Fitting an antibody to the helical face of SRP9

A helical surface that mixes charged, polar and oily side chains poses a chemical problem: a binder must cover the oily patches without stranding polar groups away from water. Here that surface belongs to the signal recognition particle 9 kDa protein (SRP9) of Culicomorpha, and the binder is an antibody Fv. All structures and shifts in binding described here are computed predictions, not laboratory observations.

Target: MVFAKSWEDFEIAAENMYIANPCQCRFTMKYTHQKNQVVLKLTDNVKCVQFKTEVLSDLKRIEKFSGNLMWLMASKE

Starting design: VH: QVQLQESGAELVRPGASVKLSCKASGYTSTGANINWVKQRPGQGLEWIGNILPVLDDINYNQKFKDKATLTVDKSSNTAYIQLSSPTSEDSAVYYCTRGTLYFQYWGQGTTLTVSA VL: DIQLTQSPALMSASPGEKVTMTCSASSSVSYMYWYQQKPRSSPKPWIYLTSNLASGVPARFSGSGSGTSYSLTISSMEAEDAATYYCQQVSGSIVTFGGGTKLELK

The predicted pose of the binder on its target:
């Protein structure tokens, strides 16, 4: 289990993990209201990469990435 | 502008270990996936393996598991492939590649010749 | 490992002809990738995620397929399209390439 140190590192790891094992990957995003914190997680049941942030400027990048990834995962069917 | 600069052509004797390099420039992340691809003269492409530094993840084609060792130096953004006990069958062009969704950037290739 | 078989190994087309080449996988794959290679040059990304054109690829190219059967199509052959095309997949973190289809200008 790895917490990426930057958004770019998370994005790189998540995209590579998805492409390598599309059918095994699960993506989650959780918001903790008390902490104003978003945690993203991608796992293929062997590896896990996470990113957490409390910084509002990250949210736009996160929304774009999450939408694109979820679209890829849904359209694979 | 991303560029991958590979080391120069090598001529080696059988058994003399060789290490080829691939330096990335114009690229802001040192954690990106690096793949190595072999192409013998007049033949197709053969994947050797990859290293994904952000996850400390290394994968090898089983054919090359005892032949190739992949490493990366994050400080110089340089990837390496070391070939052990080279034979004439290792004579080929070796490409490094980078990218997230596909092999987006390719080096110019390093020609390795292992003398008979 | 998943084997990719490209057909035909060698083909010719006249300018303006429609070209279709295939890539068959030994078991189901999620996506197919295609690369163009000309003599003495590195391969270039051509099609990714089965049907998306890489940057700079002419609109006359298209990719399609699913499961074990994939294809690359050129709607109208041009002289510059003469090259070798390789398909590629990744599954279980292991990458394989097809043997290539050499496309010549007739």
């Amino acid at each position: 289990m790895v917490f990426a140190k930057s958004w770019e590192d998370f994005e790189i790891a998540a995209e590579n993990m998805y492409i390598a094992n599309p059918c095994q990957c699960r993506f989650t995003m959780k918001y903790t209201h008390q902490k104003n914190q978003v945690v993203l997680k991608l796992t293929d049941n062997v590896k896990c990469v996470q990113f957490k942030t409390e910084v509002l400027s990250d949210l736009k990048r996160i929304e774009k990435f999450s939408g694109n990834l979820m679209w890829l995962m849904a359209s694979k069917e | 502008q991303v560029q991958l600069q590979e080391s120069g052509a090598e001529l080696v004797r059988p058994g003399a270990s060789v290490k080829l390099s691939c330096k990335a420039s114009g690229y802001t992340s040192t954690g990106a996936n690096i793949n190595w691809v072999k192409q013998r003269p007049g033949q197709g492409l053969e994947w050797i393996g990859n290293i994904l530094p952000v996850l400390d993840d290394i994968n090898y084609n089983q054919k090359f598991k005892d032949k190739a060792t992949l490493t990366v130096d994050k400080s110089s953004n340089t990837a390496y492939i070391q070939l052990s006990s080279p034979t004439s069958e290792d004579s080929a062009v070796y490409y490094c590649t980078r990218g997230t969704l596909y092999f987006q950037y390719w080096g110019q290739g390093t020609t390795l010749t292992v003398s008979a | 490992d998943i084997q990719l078989t490209q057909s035909p190994a060698l083909m010719s087309a006249s300018p303006g002809e429609k070209v279709t080449m295939t890539c068959s996988a030994s078991s189901s794959v999620s996506y197919m990738y295609w690369y163009q290679q000309k003599p003495r040059s590195s391969p270039k990304p051509w099609i990714y995620l089965t049907s998306n054109l890489a940057s700079g690829v002419p609109a006359r190219f298209s990719g399609s397929g699913s499961g074990t059967s994939y294809s690359l199509t050129i709607s109208s052959m041009e002289a510059e399209d003469a090259a070798t095309y390789y398909c590629q997949q990744v599954s279980g973190s292991i990458v394989t390439f097809g043997g290539g289809t050499k496309l010549e200008l007739k």

Binder residues are marked HC (heavy chain) or LC (light chain), and unmarked residues belong to the target. Numbering runs sequentially along each chain. Each round is compared with the working design, the best so far.

Round 1 makes the change HC G99S in the third heavy-chain loop, where glycine only grazes Asn16. The variant ranks far higher and becomes the working design. Serine hydrogen bonds to Asn16 through both backbone and side chain, and LC Leu49 now meets Leu72, though a few contacts elsewhere lapse. The new bonds may help, as may simply replacing a flexible glycine.

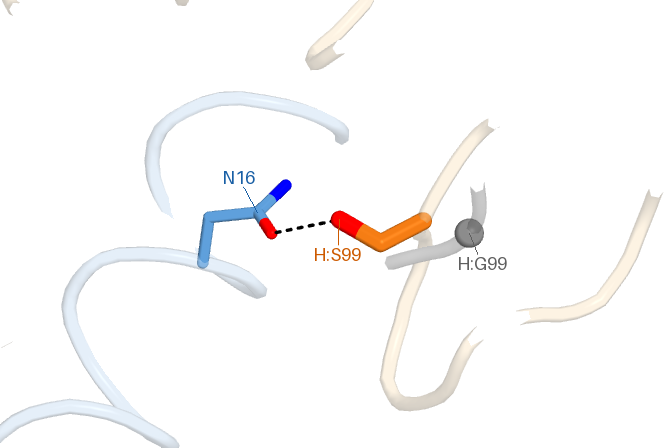
HC G99S beside Asn16, with the old side chain in gray, the new one in orange and target residues in blue. In every panel, a dashed line is a polar contact in that particular model; the text follows the consensus of the predictions, so the two can differ.

Round 2 pairs LC V90M with LC S93Y. The valine rests on Ile19, while the serine brushes Ala20 and Lys47. Predicted binding is about the same, so neither is kept. Methionine adds Ala20, and tyrosine lies against Met17, Ala20 and Lys47 and hydrogen bonds to Asp44. Extra contact alone evidently need not help.

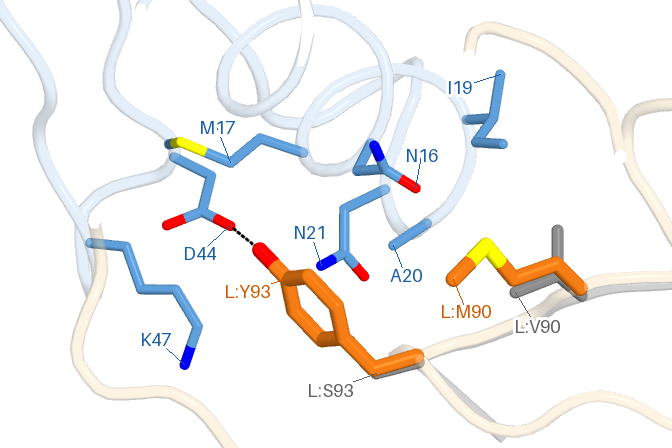
LC V90M and LC S93Y with Met17, Ile19, Ala20, Asp44 and Lys47.

Round 3 tries HC A32W and HC L101H. The alanine hardly reaches Ile12, and the leucine sits against Glu15 and Ile19. This pair ranks lower. Tryptophan covers Ile12, but histidine loses Glu15, and the side-chain bond from HC Ser99 to Asn16 disappears. Poorer packing by the polar ring is plausible, though either change could be responsible.

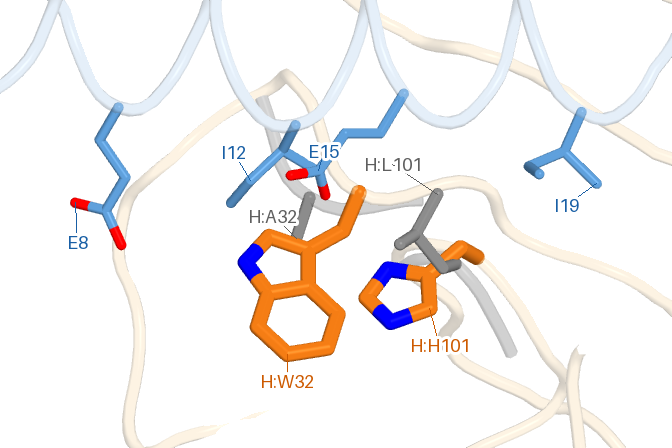
HC A32W and HC L101H with Glu8, Ile12, Glu15 and Ile19.

Round 4 replaces only that leucine over Glu15 and Ile19, with HC L101R. The change is predicted to impair binding. Arginine forms a salt bridge with Glu15 but gives up Ile19, and LC Leu49 leaves Leu72. A surface charge pair probably cannot repay the lost hydrophobic packing.

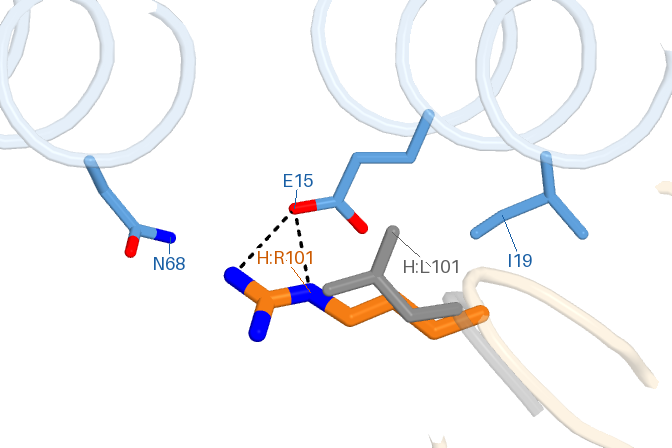
HC L101R with Glu15, Ile19 and Asn68.

Round 5 combines HC N33Y and LC V90Y. The asparagine touches and hydrogen bonds to Asn16, and the valine contacts Ile19. By the model, the result is less likely to bind. HC Tyr33 holds Asn16 through packing and a backbone bond, LC Tyr90 adds Ala20, and contacts shift across the first and second heavy-chain loops. One or both rings may be too bulky.

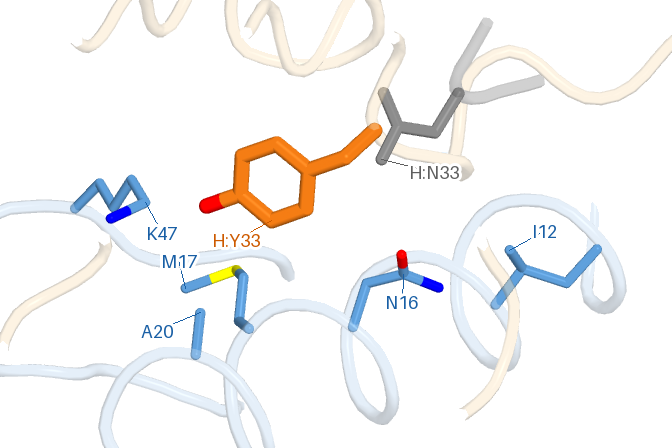
HC N33Y with Ile12, Asn16, Met17, Ala20 and Lys47.

Round 6 introduces LC L49Y in the second light-chain loop, where leucine leans on Leu72. The variant is predicted to bind more weakly. Tyrosine keeps Leu72 and adds Ile19, so the contacts do not explain the decline. A large, rigid ring may fit this space less comfortably.

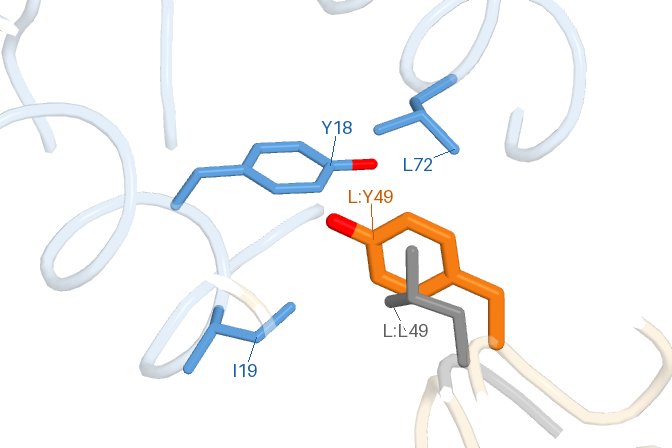
LC L49Y with Tyr18, Ile19 and Leu72.

Round 7 brings HC A32Q and HC S99L. The alanine skims Ile12, and the serine hydrogen bonds to Asn16. Together they are predicted to improve binding, and both enter the working design. Glutamine still only skims Ile12, and leucine loses the bonds to Asn16. However, HC Leu101 gains Tyr18, HC Tyr102 gains Glu15, and LC Tyr31 gains Ile19. The serine hydroxyl is thus dispensable here, and the pair may work by seating neighbors better.

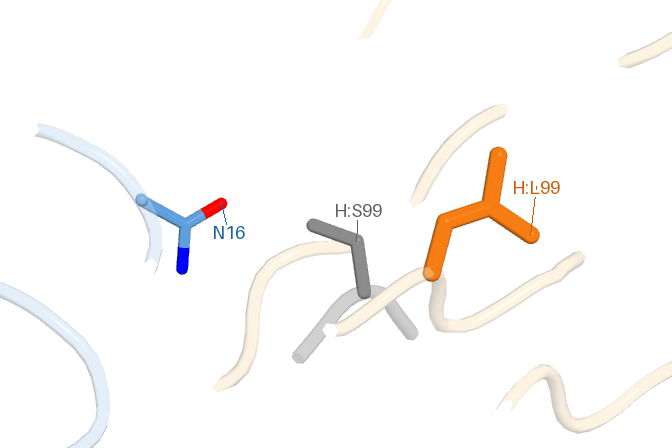
HC S99L beside Asn16.

Round 8 tests HC G31S with LC Y33R. The glycine makes faint contact with Asp9 and Ile12, as the tyrosine does with Ile19. The design ranks far lower. Serine hydrogen bonds to Asp9, arginine stays at the fringe of Ile19, and HC Tyr102 loses Glu15. These shifts hardly explain so large a fall. Perhaps the tyrosine supports nearby loops in a way that a charged side chain cannot.

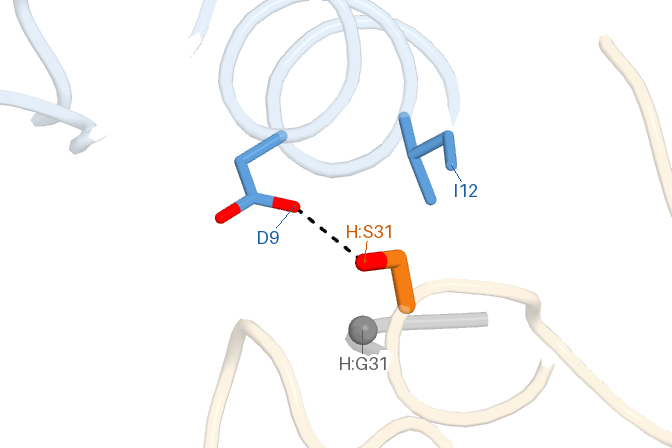
HC G31S with Asp9 and Ile12.

Round 9 joins HC G31L to HC N33G. The glycine lies just within reach of Asp9 and Ile12, and the asparagine hydrogen bonds to Asn16. This variant is predicted to bind more tightly, and both changes carry forward. Leucine finds no lasting target contact, and the new glycine only grazes Ile12 and Asn16. Nearby, HC Thr30 settles onto Glu8 and Ile12 and takes over from HC Ser29 in bonding to Asp9. The benefit probably comes from a rearranged loop, though neither change can be credited alone.

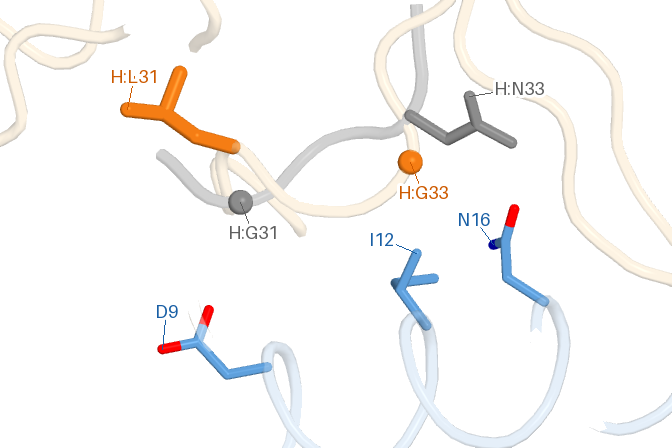
HC G31L and HC N33G with Asp9, Ile12 and Asn16.

Round 10 makes HC Y102K and LC L49W. Both old residues touch Leu72, and the tyrosine also covers Glu15. The model rates the pair less likely to bind. Lysine has no stable partner, while tryptophan spreads over Tyr18, Ile19, Leu72 and Lys76. LC Tyr31 loses Tyr18 and Pro22, suggesting that the design sacrifices one useful tyrosine and displaces another.

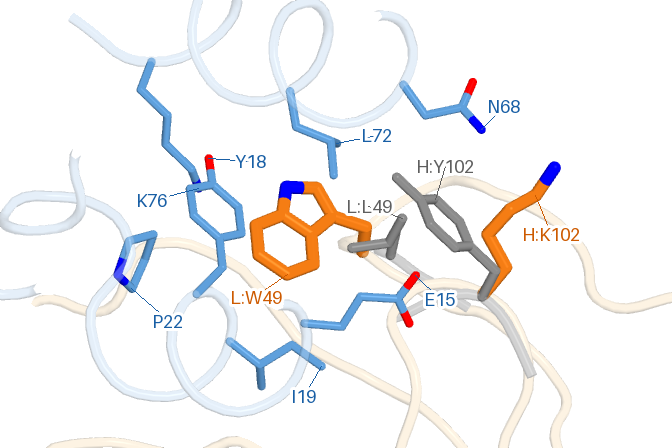
HC Y102K and LC L49W with Glu15, Tyr18, Ile19, Leu72 and Lys76.

Round 11 tries HC L99P. In the current working design, this leucine has a backbone hydrogen bond to Asn16. Proline ranks lower. The bond vanishes, and HC Tyr102 comes away from Glu15 and Leu72. Proline's constrained backbone likely bends the loop out of its preferred shape.

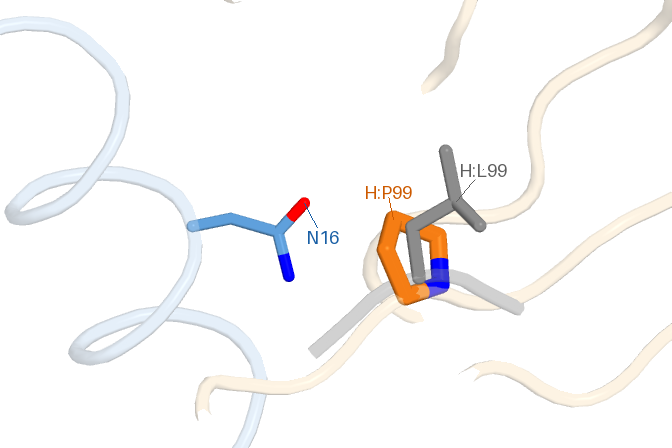
HC L99P beside Asn16.

Round 12 turns to HC Y27R, where tyrosine scarcely meets Glu8. The ranking is essentially unchanged, and tyrosine stays. Arginine makes equally slight contact with Glu8, probably too peripheral for the opposite charges to matter.

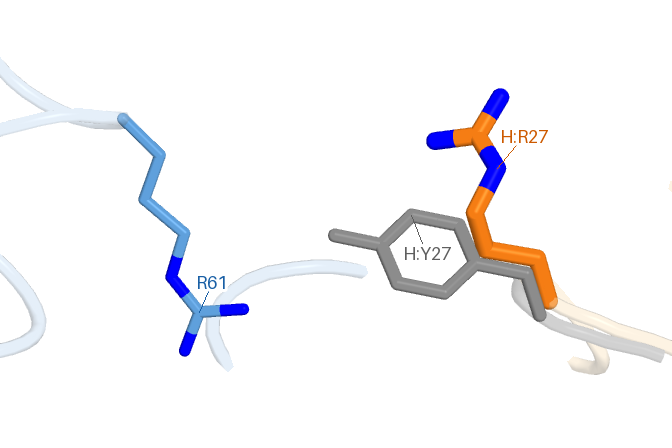
HC Y27R with Arg61 of the target.

Round 13 introduces LC S30L at a serine that brushes Pro22 and Lys76. Predicted binding holds level, so the change is set aside. Leucine presses against both residues, but LC Tyr31 lets go of Lys76. The gain and loss may cancel.

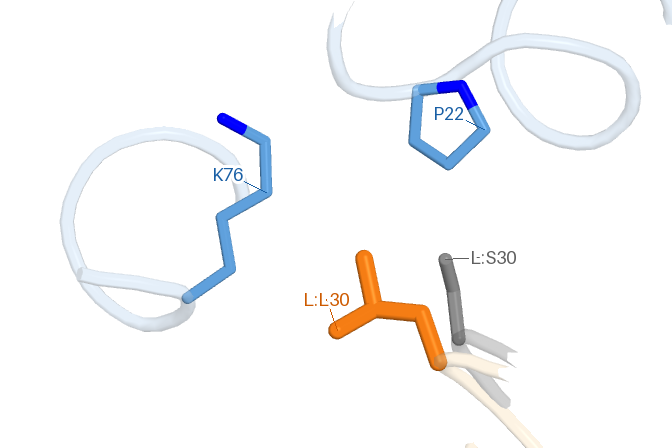
LC S30L with Pro22 and Lys76.

Round 14 couples HC T28Q and HC T100N. The first threonine rests on Glu8, while the second touches Ile12 and hydrogen bonds to Glu15. The variant ranks about the same and is not adopted. Those contacts persist, and asparagine adds a bond to Asn16, but the backbone bonds from HC Leu99 to Asn16 and HC Leu101 to Glu15 disappear. This looks like an even trade of polar interactions.

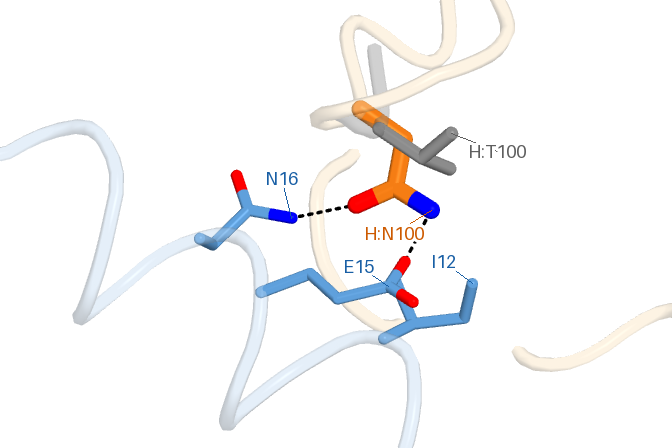
HC T100N with Ile12, Glu15 and Asn16.

Round 15 applies HC T30I and LC Y31P. The threonine contacts Glu8 and Ile12 and bonds to Asp9. The tyrosine bonds to Tyr18 and lies across Tyr18, Ile19, Pro22 and Lys76. By the model, this design is far less likely to bind. It cannot be placed reliably on the target, so there are no new contacts to read. Removing a hydrogen-bonding anchor from each chain is a likely cause, though their shares are unknown.

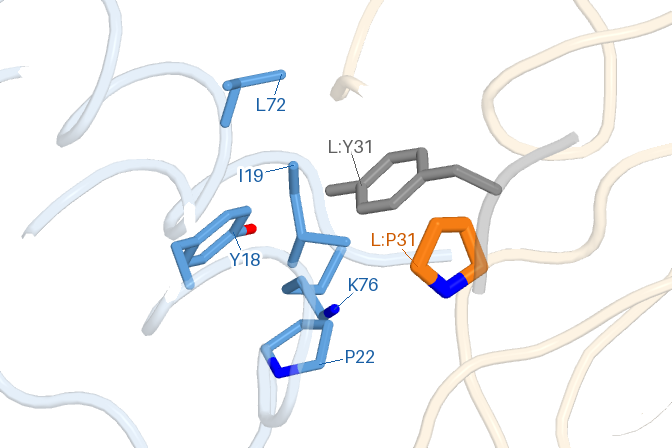
LC Y31P with Tyr18, Ile19, Pro22, Leu72 and Lys76.

Round 16 combines HC G33V with HC V54A. The glycine lightly touches Ile12 and Asn16, and the valine sits on Ala4. The pair is predicted to impair binding greatly. HC Val33 presses on Ile12 and Asn16, while HC Ala54 merely skims Asp9 and Ala13. HC Thr30 loses Glu8 and Ile12, and HC Leu52 loses Ala13. The added bulk may lever the first heavy-chain loop away, although the lost Ala4 contact could also matter.

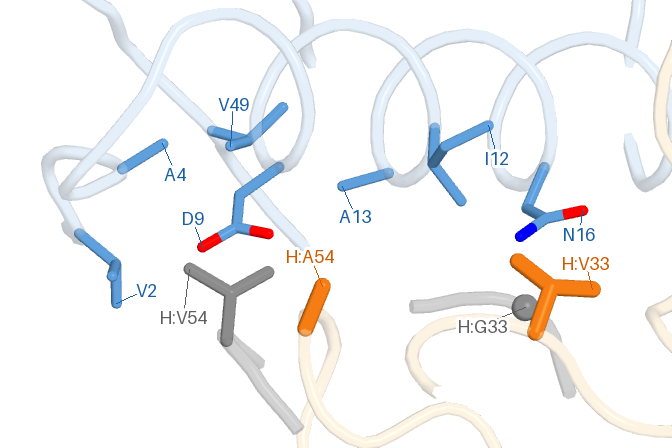
HC G33V and HC V54A with Ala4, Asp9, Ile12, Ala13 and Asn16.

The best design overall is the one from round 9, which ranks far higher than the start. It carries HC G31L, HC A32Q, HC N33G and HC G99L, with the light chain unchanged.

Final design: VH: QVQLQESGAELVRPGASVKLSCKASGYTSTLQGINWVKQRPGQGLEWIGNILPVLDDINYNQKFKDKATLTVDKSSNTAYIQLSSPTSEDSAVYYCTRLTLYFQYWGQGTTLTVSA VL: DIQLTQSPALMSASPGEKVTMTCSASSSVSYMYWYQQKPRSSPKPWIYLTSNLASGVPARFSGSGSGTSYSLTISSMEAEDAATYYCQQVSGSIVTFGGGTKLELK

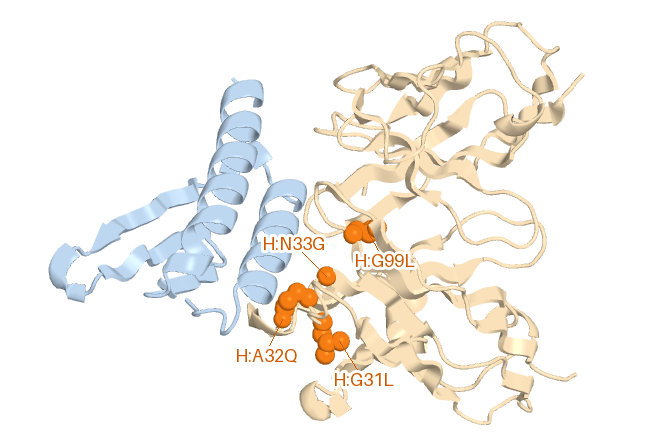
The final complex, with the target in pale blue, the binder in pale orange and side chains that differ from the start as orange spheres.

The predictions favor hydrophobic and aromatic cover over Tyr18, Ile19 and Leu72: leucine at HC 101 and LC 49, and tyrosine at LC 31 and HC 102, although those tyrosines are tested only in paired changes. Polar partners complete the modelled interface, with HC Thr30 bonding to Asp9, HC Thr100 to Glu15, and HC Asp57 pairing with Lys47.

Loop shape seems to matter alongside direct contact. The favored combination has leucine at HC 31, glutamine at HC 32 and tiny glycine at HC 33, while HC 99 does better with serine or leucine than with glycine. The predictions discourage proline at HC 99, a charge at HC 101, large rings at LC 49 and, less certainly, bulk at HC 33 or arginine at LC 33. Against this target, an added contact should always be weighed against what its neighbors lose.